# Mutating a minibinder against CheX

The target was chemotaxis protein CheX from a Halanaerobiaceae bacterium.

Target sequence: MKATYINPIYIAAREVFQNMFSIELEREDLRVDEKIVPNHVINVSIGITGDLKGTIVFSFPEEMVFNLVEEMAGMEFKEFDTFMASAIGELANIITGNAMSNLSESGYSCNIVPPQITVGLNKSFSTASKQILIIPIQAGNKNFDLYISIKE

Starting binder: MDFFDDDSEDSRELNRRLVEEVLEKSFDEEDVRELRRAVERVLGSERRLQYRLAFLIAVLRRIAEARGFSREIVEQIDDLARELSRYIAENR

Computed backbone of the complex, before any changes:
């Protein structure tokens, strides 16, 4: 796991949150693990193929997802339904797509696989790598996590 | 403002209507034209509004595909998504 392809992913998340929501992200202490067991209820898994291979998992608190999607849609939602799932999946797609663009500037040609959304705590995800980087991220008064399992 | 420089109530109403129409499978060619006009307006607006509209369009496209809309409607939404994304990337 190299910093050269981890930083473009974090930078993409930072830019999207700043540009779309005016939220300045702050990165907390990084962690390393051998498996992905997310700490939050709403989880979006995006596969990466090409010069780099693996998975990125976004783990969001439920309340945070409601706030972000409601700001985009201009309406309130009472339940996490299929629209909410589609919306948070597309937000993750936008971030990951920008990350792949950033990586392309560094010479890595990659594609993304459509997102899979999972609801619930303490569920494990399959990974291509035994080396998982965990980036806890502060977004205003809320936190979400990035799990990165990517290799050449 | 959420997605436009217009009155926030007008912007919210447009977004809500488009979302409801795609969910009710009533989104048609006139809605595509209205979405195109929104894309054209937002190109001269703040980056935040451009990103938010790109987000909305991406969601509308995904739901239209899942709901079995005609290839023509889905392709037109997809064209708008690509046009706005390209503009954002070129003007970063």
């Amino acid at each position: 796991m190299k910093a050269t392809y981890i930083n473009p992913i974090y930078i993409a998340a930072r830019e999207v949150f700043q540009n779309m929501f005016s939220i300045e992200l702050e990165r907390e202490d990084l962690r390393v693990d051998e498996k992905i067991v997310p700490n939050h209820v709403i989880n979006v898994s995006i596969g990466i193929t090409g010069d780099l291979k693996g998975t990125i998992v976004f783990s969001f608190p439920e309340e945070m997802v409601f706030n972000l999607v409601e700001e985009m849609a201009g309406m309130e939602f009472k339940e996490f339904d299929t629209f909410m799932a589609s919306a948070i999946g597309e937000l993750a797609n936008i971030i990951t797509g920008n990350a792949m663009s950033n990586l392309s500037e560094s010479g890595y040609s990659c594609n993304i696989v459509p997102p899979q959304i999972t609801v619930g705590l303490n569920k494990s995800f399959s990974t291509a790598s035994k080396q998982i980087l965990i980036i806890p991220i502060q977004a205003g008064n809320k936190n979400f996590d990035l799990y990165i399992s990517i290799k050449e | 403002m959420d997605f436009f420089d217009d009155d926030s109530e007008d912007s919210r109403e447009l977004n809500r209507r488009l979302v409801e129409e795609v969910l009710e499978k009533s989104f048609d060619e006139e809605d595509v034209r209205e979405l195109r006009r929104a894309v054209e307006r937002v190109l001269g607006s703040e980056r935040r509004l451009q990103y938010r509209l790109a987000f909305l369009i991406a969601v509308l496209r995904r739901i239209a595909e899942a709901r079995g809309f005609s290839r023509e409607i889905v392709e037109q939404i997809d064209d708008l998504a690509r046009e706005l994304s390209r503009y954002i990337a070129e003007n970063r």

All structures and binding outcomes here were predicted by computation, and none was measured.

## 1. F55Y/I63L

On binder helix 3, Phe55 sat among CheX Met20, Phe21, Met72, Ala87, Glu90, Leu91 and Ile94, while Ile63 touched CheX Phe83 and Ser86. The mutant scored far below the starting design, the first reference. It had no reliable placement. Burying a hydroxyl in that greasy pocket may have been costly, but neither mutation was tested alone.

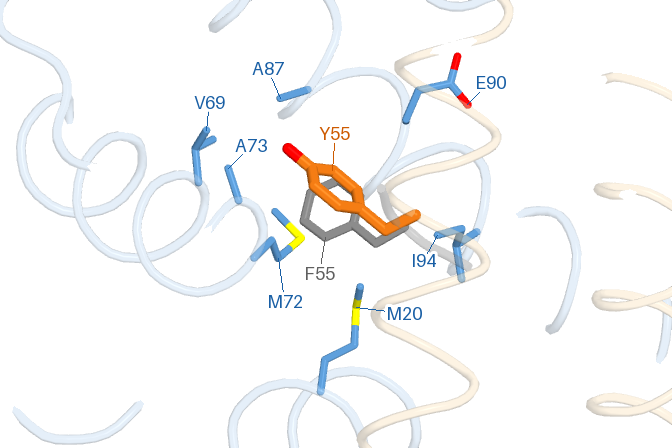
F55Y, with the old side chain gray, the new one orange and target residues, including Met20, Met72 and Ile94, blue. Each close-up shows one of several predicted models, with close polar atoms joined by dashes; the description keeps to bonds found in a majority of the models.

## 2. R52Q/R62Q

These helix 3 arginines formed salt bridges, Arg52 with CheX Glu71 and Arg62 with CheX Glu90. Replacing both was predicted to improve binding, and the mutant became the reference. Binder Gln52 hydrogen-bonded to the target's Glu71 backbone, and Gln62 to its Glu90. Neutral amides apparently served well beside these acids.

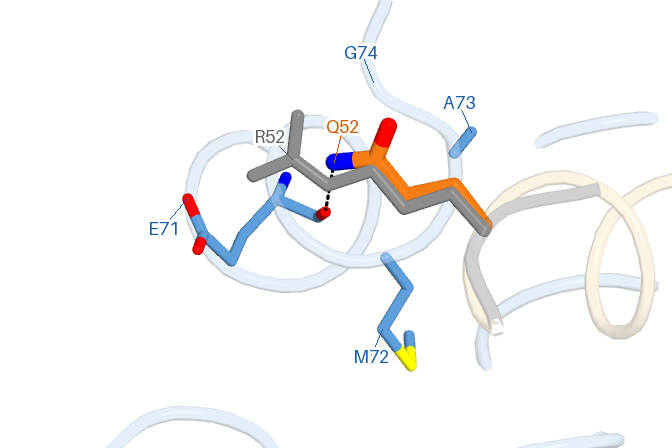
R52Q near CheX Glu71 to Gly74, with the old binder overlaid on the new pose.

## 3. R48G

Arg48, on binder helix 3, now held a salt bridge to CheX Glu71. Glycine was expected to reduce affinity. It only grazed CheX Asn19, and the binder shifted. Losing the side chain and loosening the helix probably outweighed the new contacts made by helix 1.

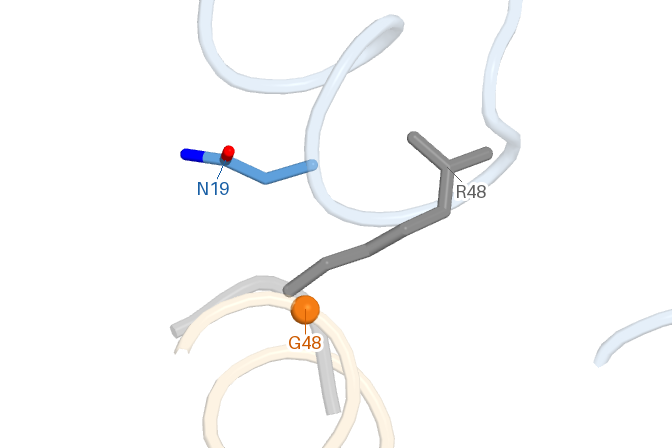
R48G near CheX Asn19, with the old binder overlaid on the new pose.

## 4. L23Y/Q62M

Leu23 on binder helix 1 touched CheX Thr82, and Gln62 hydrogen-bonded to CheX Glu90. This pair came out far behind in the prediction. No convincing complex emerged. Methionine cannot replace that hydrogen bond and tyrosine needs more room, so either could have contributed.

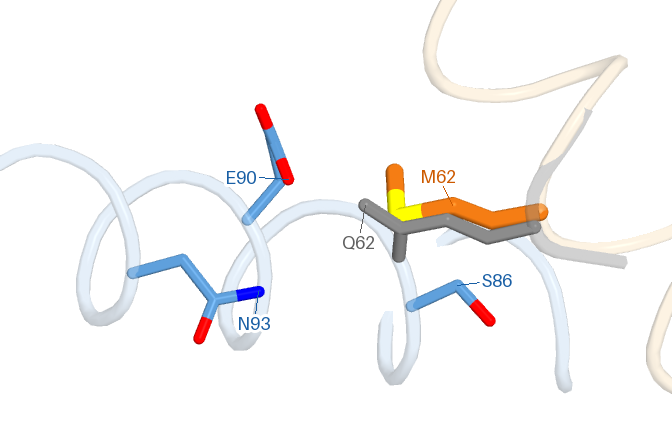
Q62M near CheX Ser86, Glu90 and Asn93, with the mutant overlaid on the reference pose.

## 5. E20L

Glu20 on binder helix 1 had no consistent target contact. Leucine was predicted to boost binding greatly and was carried forward. It rested against CheX Met75, and the binder repositioned, with its Asn15 hydrogen-bonding to the CheX Met72 backbone. A hydrophobic side chain likely suited the methionine better than a carboxylate did.

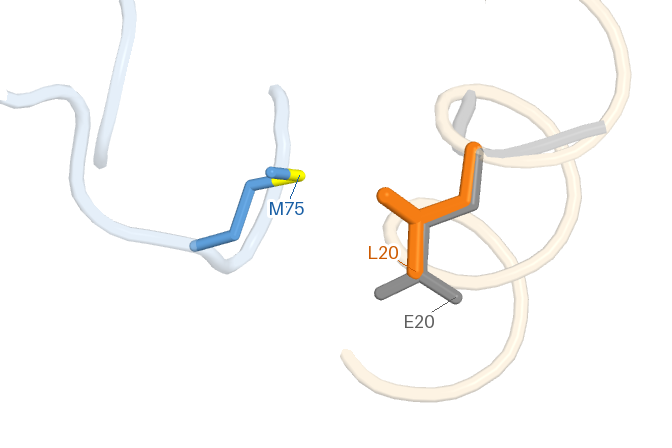
E20L beside CheX Met75, with the old binder overlaid on the new pose.

## 6. V19M/Q62S

Val19 on binder helix 1 nestled against CheX Ala73, Met75 and Phe83, while Gln62 touched CheX Glu90. The mutations were expected to reduce affinity sharply. Binder Ser62 kept its partner, but Met19 lost the Met75 contact. Compact valine may have fitted better, although the serine could share the blame.

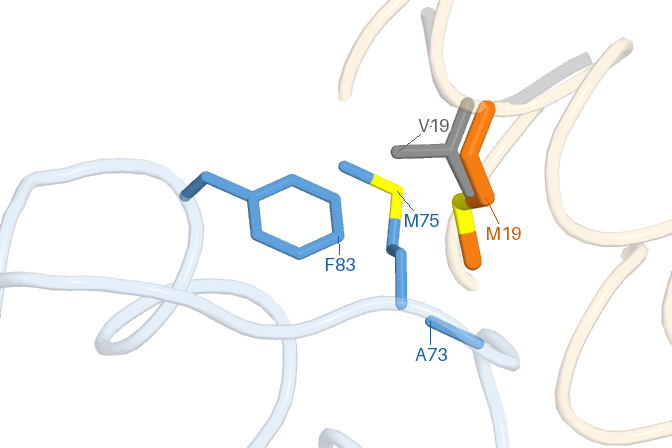
V19M among CheX Ala73, Met75 and Phe83.

## 7. F55W

Binder Phe55 still filled the pocket lined by CheX Met20, Phe21, Met72 and their neighbors. Tryptophan scored far below the reference. It retained only the Met72 contact, and the binder moved, suggesting that the larger ring could not seat itself in this background.

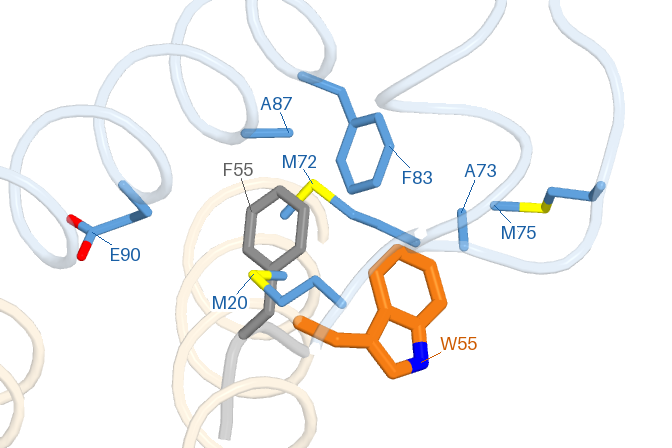
F55W with CheX residues including Met20, Met72, Phe83 and Ala87.

## 8. R16L/R47Y

Arg16 on binder helix 1 hydrogen-bonded to the backbone of CheX Ala73 and Gly74, and Arg47 on helix 3 touched CheX Asn19. Together the mutations were predicted to impair binding severely. Binder Leu16 touched only CheX Met75, and Tyr47 made no lasting contact. Lost hydrogen bonds to the target loop were a plausible cause, though the two effects were not separated.

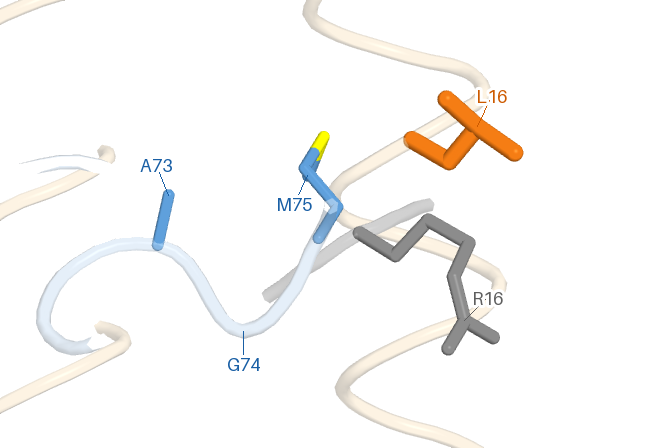
R16L beside CheX Ala73, Gly74 and Met75.

## 9. Q52L

In the reference, binder Gln52 hydrogen-bonded to CheX Glu71 and the CheX Met20 backbone. Leucine came out far behind in the prediction. The binder could not be placed with confidence, probably because a hydrocarbon side chain could satisfy neither polar partner.

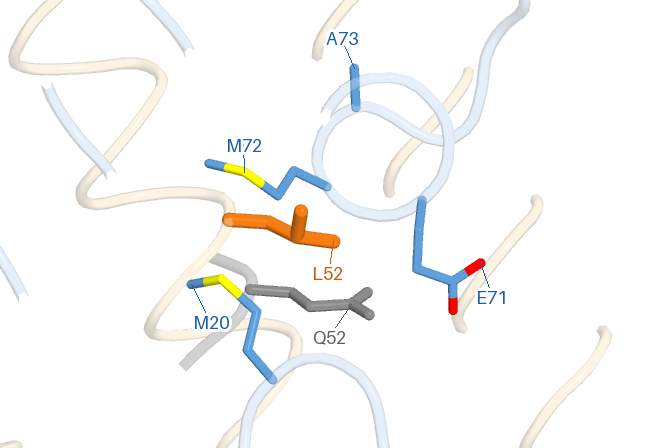
Q52L near CheX Met20, Glu71, Met72 and Ala73.

## 10. I63V/R92K

Binder Ile63 touched CheX Phe83 and Ser86, while the terminal Arg92 formed a salt bridge with CheX Glu15 and reached its Asn98 and Asn102. The mutant scored about level with the reference and was not kept. Binder Val63 retained only CheX Phe83, and Lys92 merely brushed CheX Glu15, so the terminal contacts seemed dispensable.

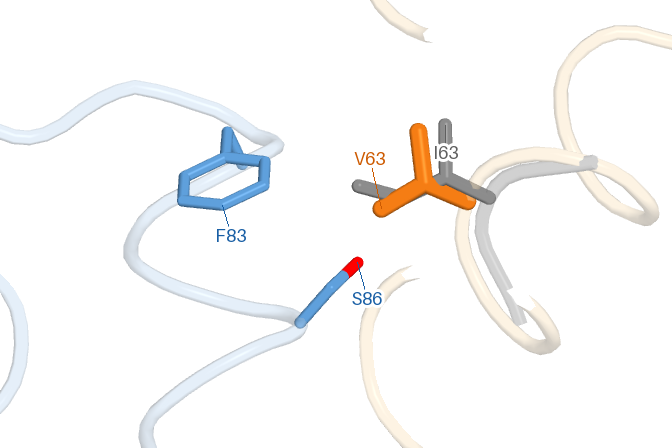
I63V beside CheX Phe83 and Ser86.

## 11. V19Y

Binder Val19 lay against CheX Ala73, Met75 and Phe83. Tyrosine was predicted to diminish binding greatly. It lost the Ala73 contact, and neighboring binder Leu20 came off CheX Met75. As with methionine, extra bulk here probably disturbed the fit of helix 1 against the target loop.

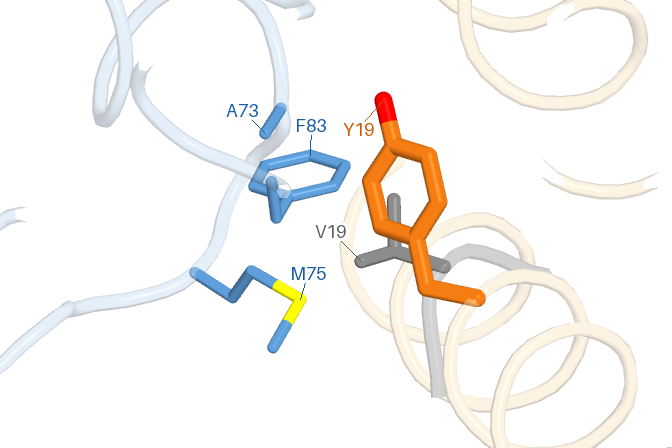
V19Y among CheX Ala73, Met75 and Phe83.

## 12. F55W/I63Q

Binder Phe55 occupied the hydrophobic pocket, and Ile63, two turns along, touched CheX Phe83 and Ser86. This combination was expected to enhance affinity and became the reference.

Binder Trp55 kept all the phenylalanine's partners, added CheX Leu68 and Val69, and hydrogen-bonded to the CheX Ala87 backbone. Gln63 preserved the isoleucine's contacts and added a hydrogen bond to the CheX Thr82 backbone. Since F55W alone had scored far below the same reference, I63Q made the difference, perhaps by holding helix 3 where the indole could enter the pocket. Its value without tryptophan was untested.

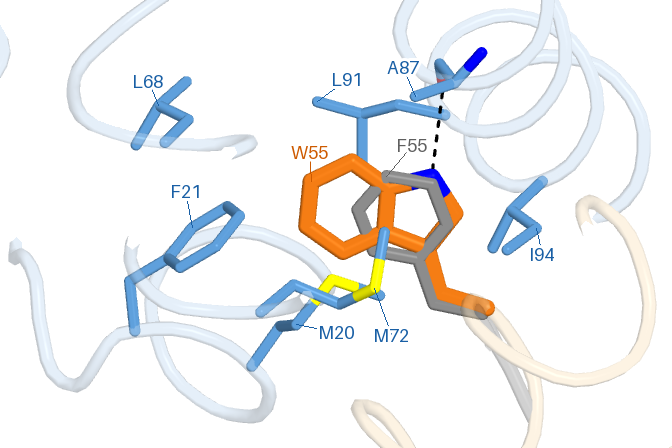
F55W with CheX residues including Phe21, Leu68, Met72 and Ala87.

## 13. Y51N

Tyr51 on binder helix 3 hydrogen-bonded to CheX Asn19 and leaned on its Met20. Asparagine left predicted binding essentially unchanged, and the reference stayed. It kept only the Met20 contact, but binder Arg48 and Gln52 gained contacts with CheX Phe21 and Met72, respectively, which may have compensated.

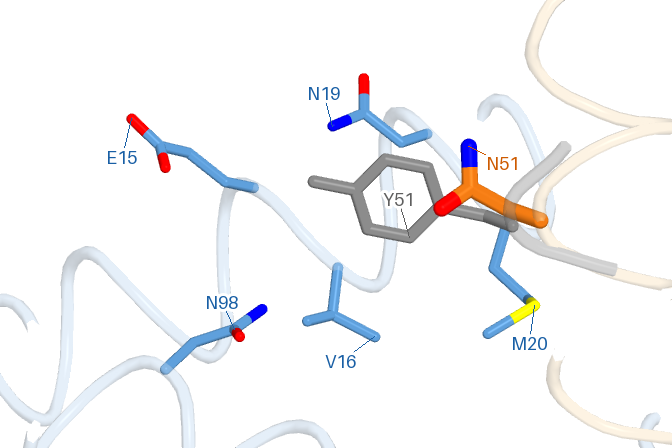
Y51N near CheX residues including Asn19 and Met20.

## 14. R47I/Y51N

Binder Arg47 only skimmed CheX Asn19, the hydrogen-bond partner of binder Tyr51. The double mutant scored far below the reference. No dependable binding mode was found. Because Y51N alone was neutral, this implicated R47I, at least alongside Asn51, though the arginine's faint contact did not explain the loss.

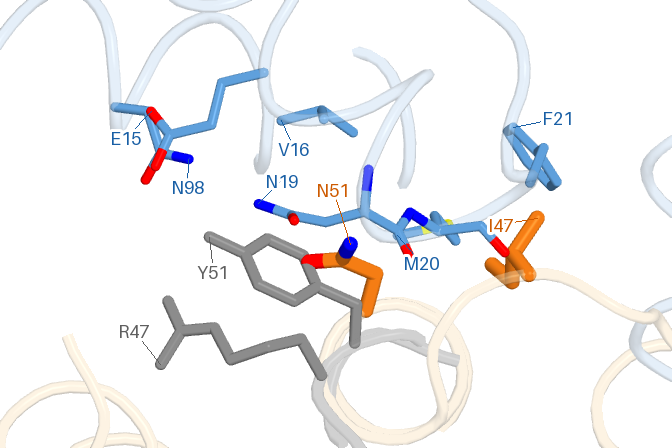
R47I/Y51N near CheX Asn19, Met20 and their neighbors, with the mutant overlaid on the reference pose.

## 15. R48K/A54L

On binder helix 3, Arg48 touched CheX Asn19 and Met20, while Ala54 had no stable contact. Affinity was expected to stay about the same, and neither mutation was kept. Binder Lys48 hydrogen-bonded to CheX Ser22 and Leu54 reached CheX Ile94, but these new contacts brought no clear net benefit.

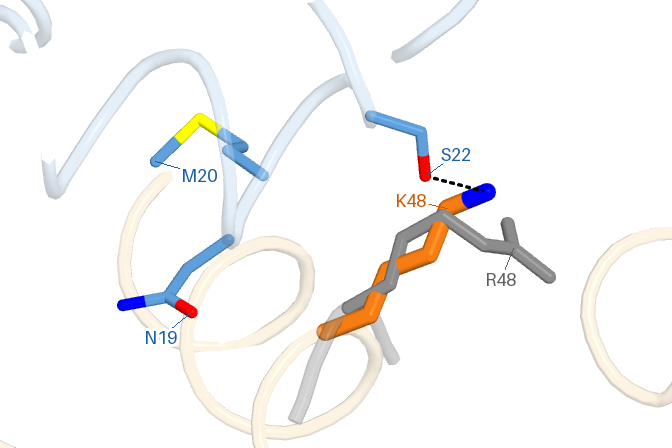
R48K beside CheX Asn19, Met20 and Ser22.

## 16. R47P/R48K

Both binder arginines lay by CheX Asn19, with Arg48 also touching its Met20. The mutant came out about even in the prediction, leaving the reference in place. Binder Pro47 rested on CheX Asn19, while Lys48 made a backbone hydrogen bond to that residue and a salt bridge to CheX Glu71. Proline may have been tolerated because it sat near the start of the helix.

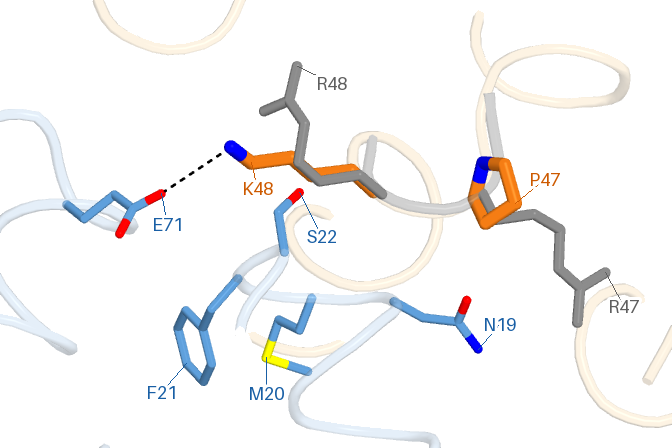
R47P/R48K near CheX residues including Asn19 and Glu71.

## The final design and what CheX favored

The best design was mutant 12, which carried E20L/R52Q/F55W/R62Q/I63Q. It was predicted to bind far better than the start, with a confidently modelled interface.

Final binder: MDFFDDDSEDSRELNRRLVLEVLEKSFDEEDVRELRRAVERVLGSERRLQYQLAWLIAVLRQQAEARGFSREIVEQIDDLARELSRYIAENR

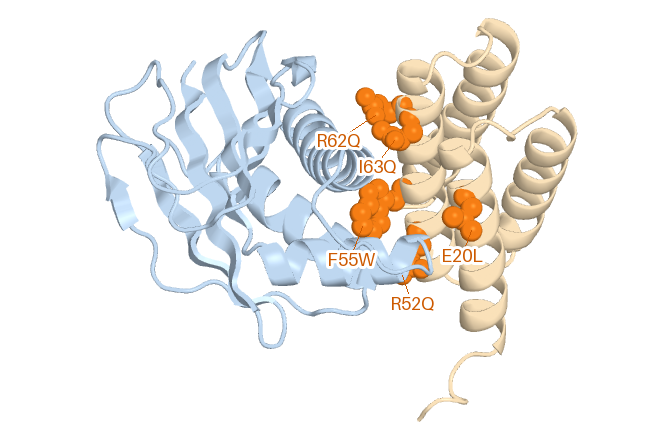
The final complex, with CheX pale blue, the binder pale orange and side chains that differ from the start as orange spheres.

On binder helix 3, the predictions favored an aromatic anchor at position 55, in the pocket around CheX Met20, Phe21 and Met72. Phenylalanine served, and tryptophan came out ahead only together with Gln63. Around that anchor, they favored hydrogen-bonding glutamines at 52, 62 and 63, although position 62 was never changed alone.

On binder helix 1, they favored compact valine at 19 and hydrophobic leucine at 20 against CheX Met75, with binder Asn15 and Arg16 hydrogen-bonding to the nearby target backbone.

Binder positions 51, 54 and 92 appeared more forgiving, and 48 accepted lysine. The predictions argued against bulk at 19, glycine at 48, leucine at 52 and isoleucine at 47 alongside Asn51.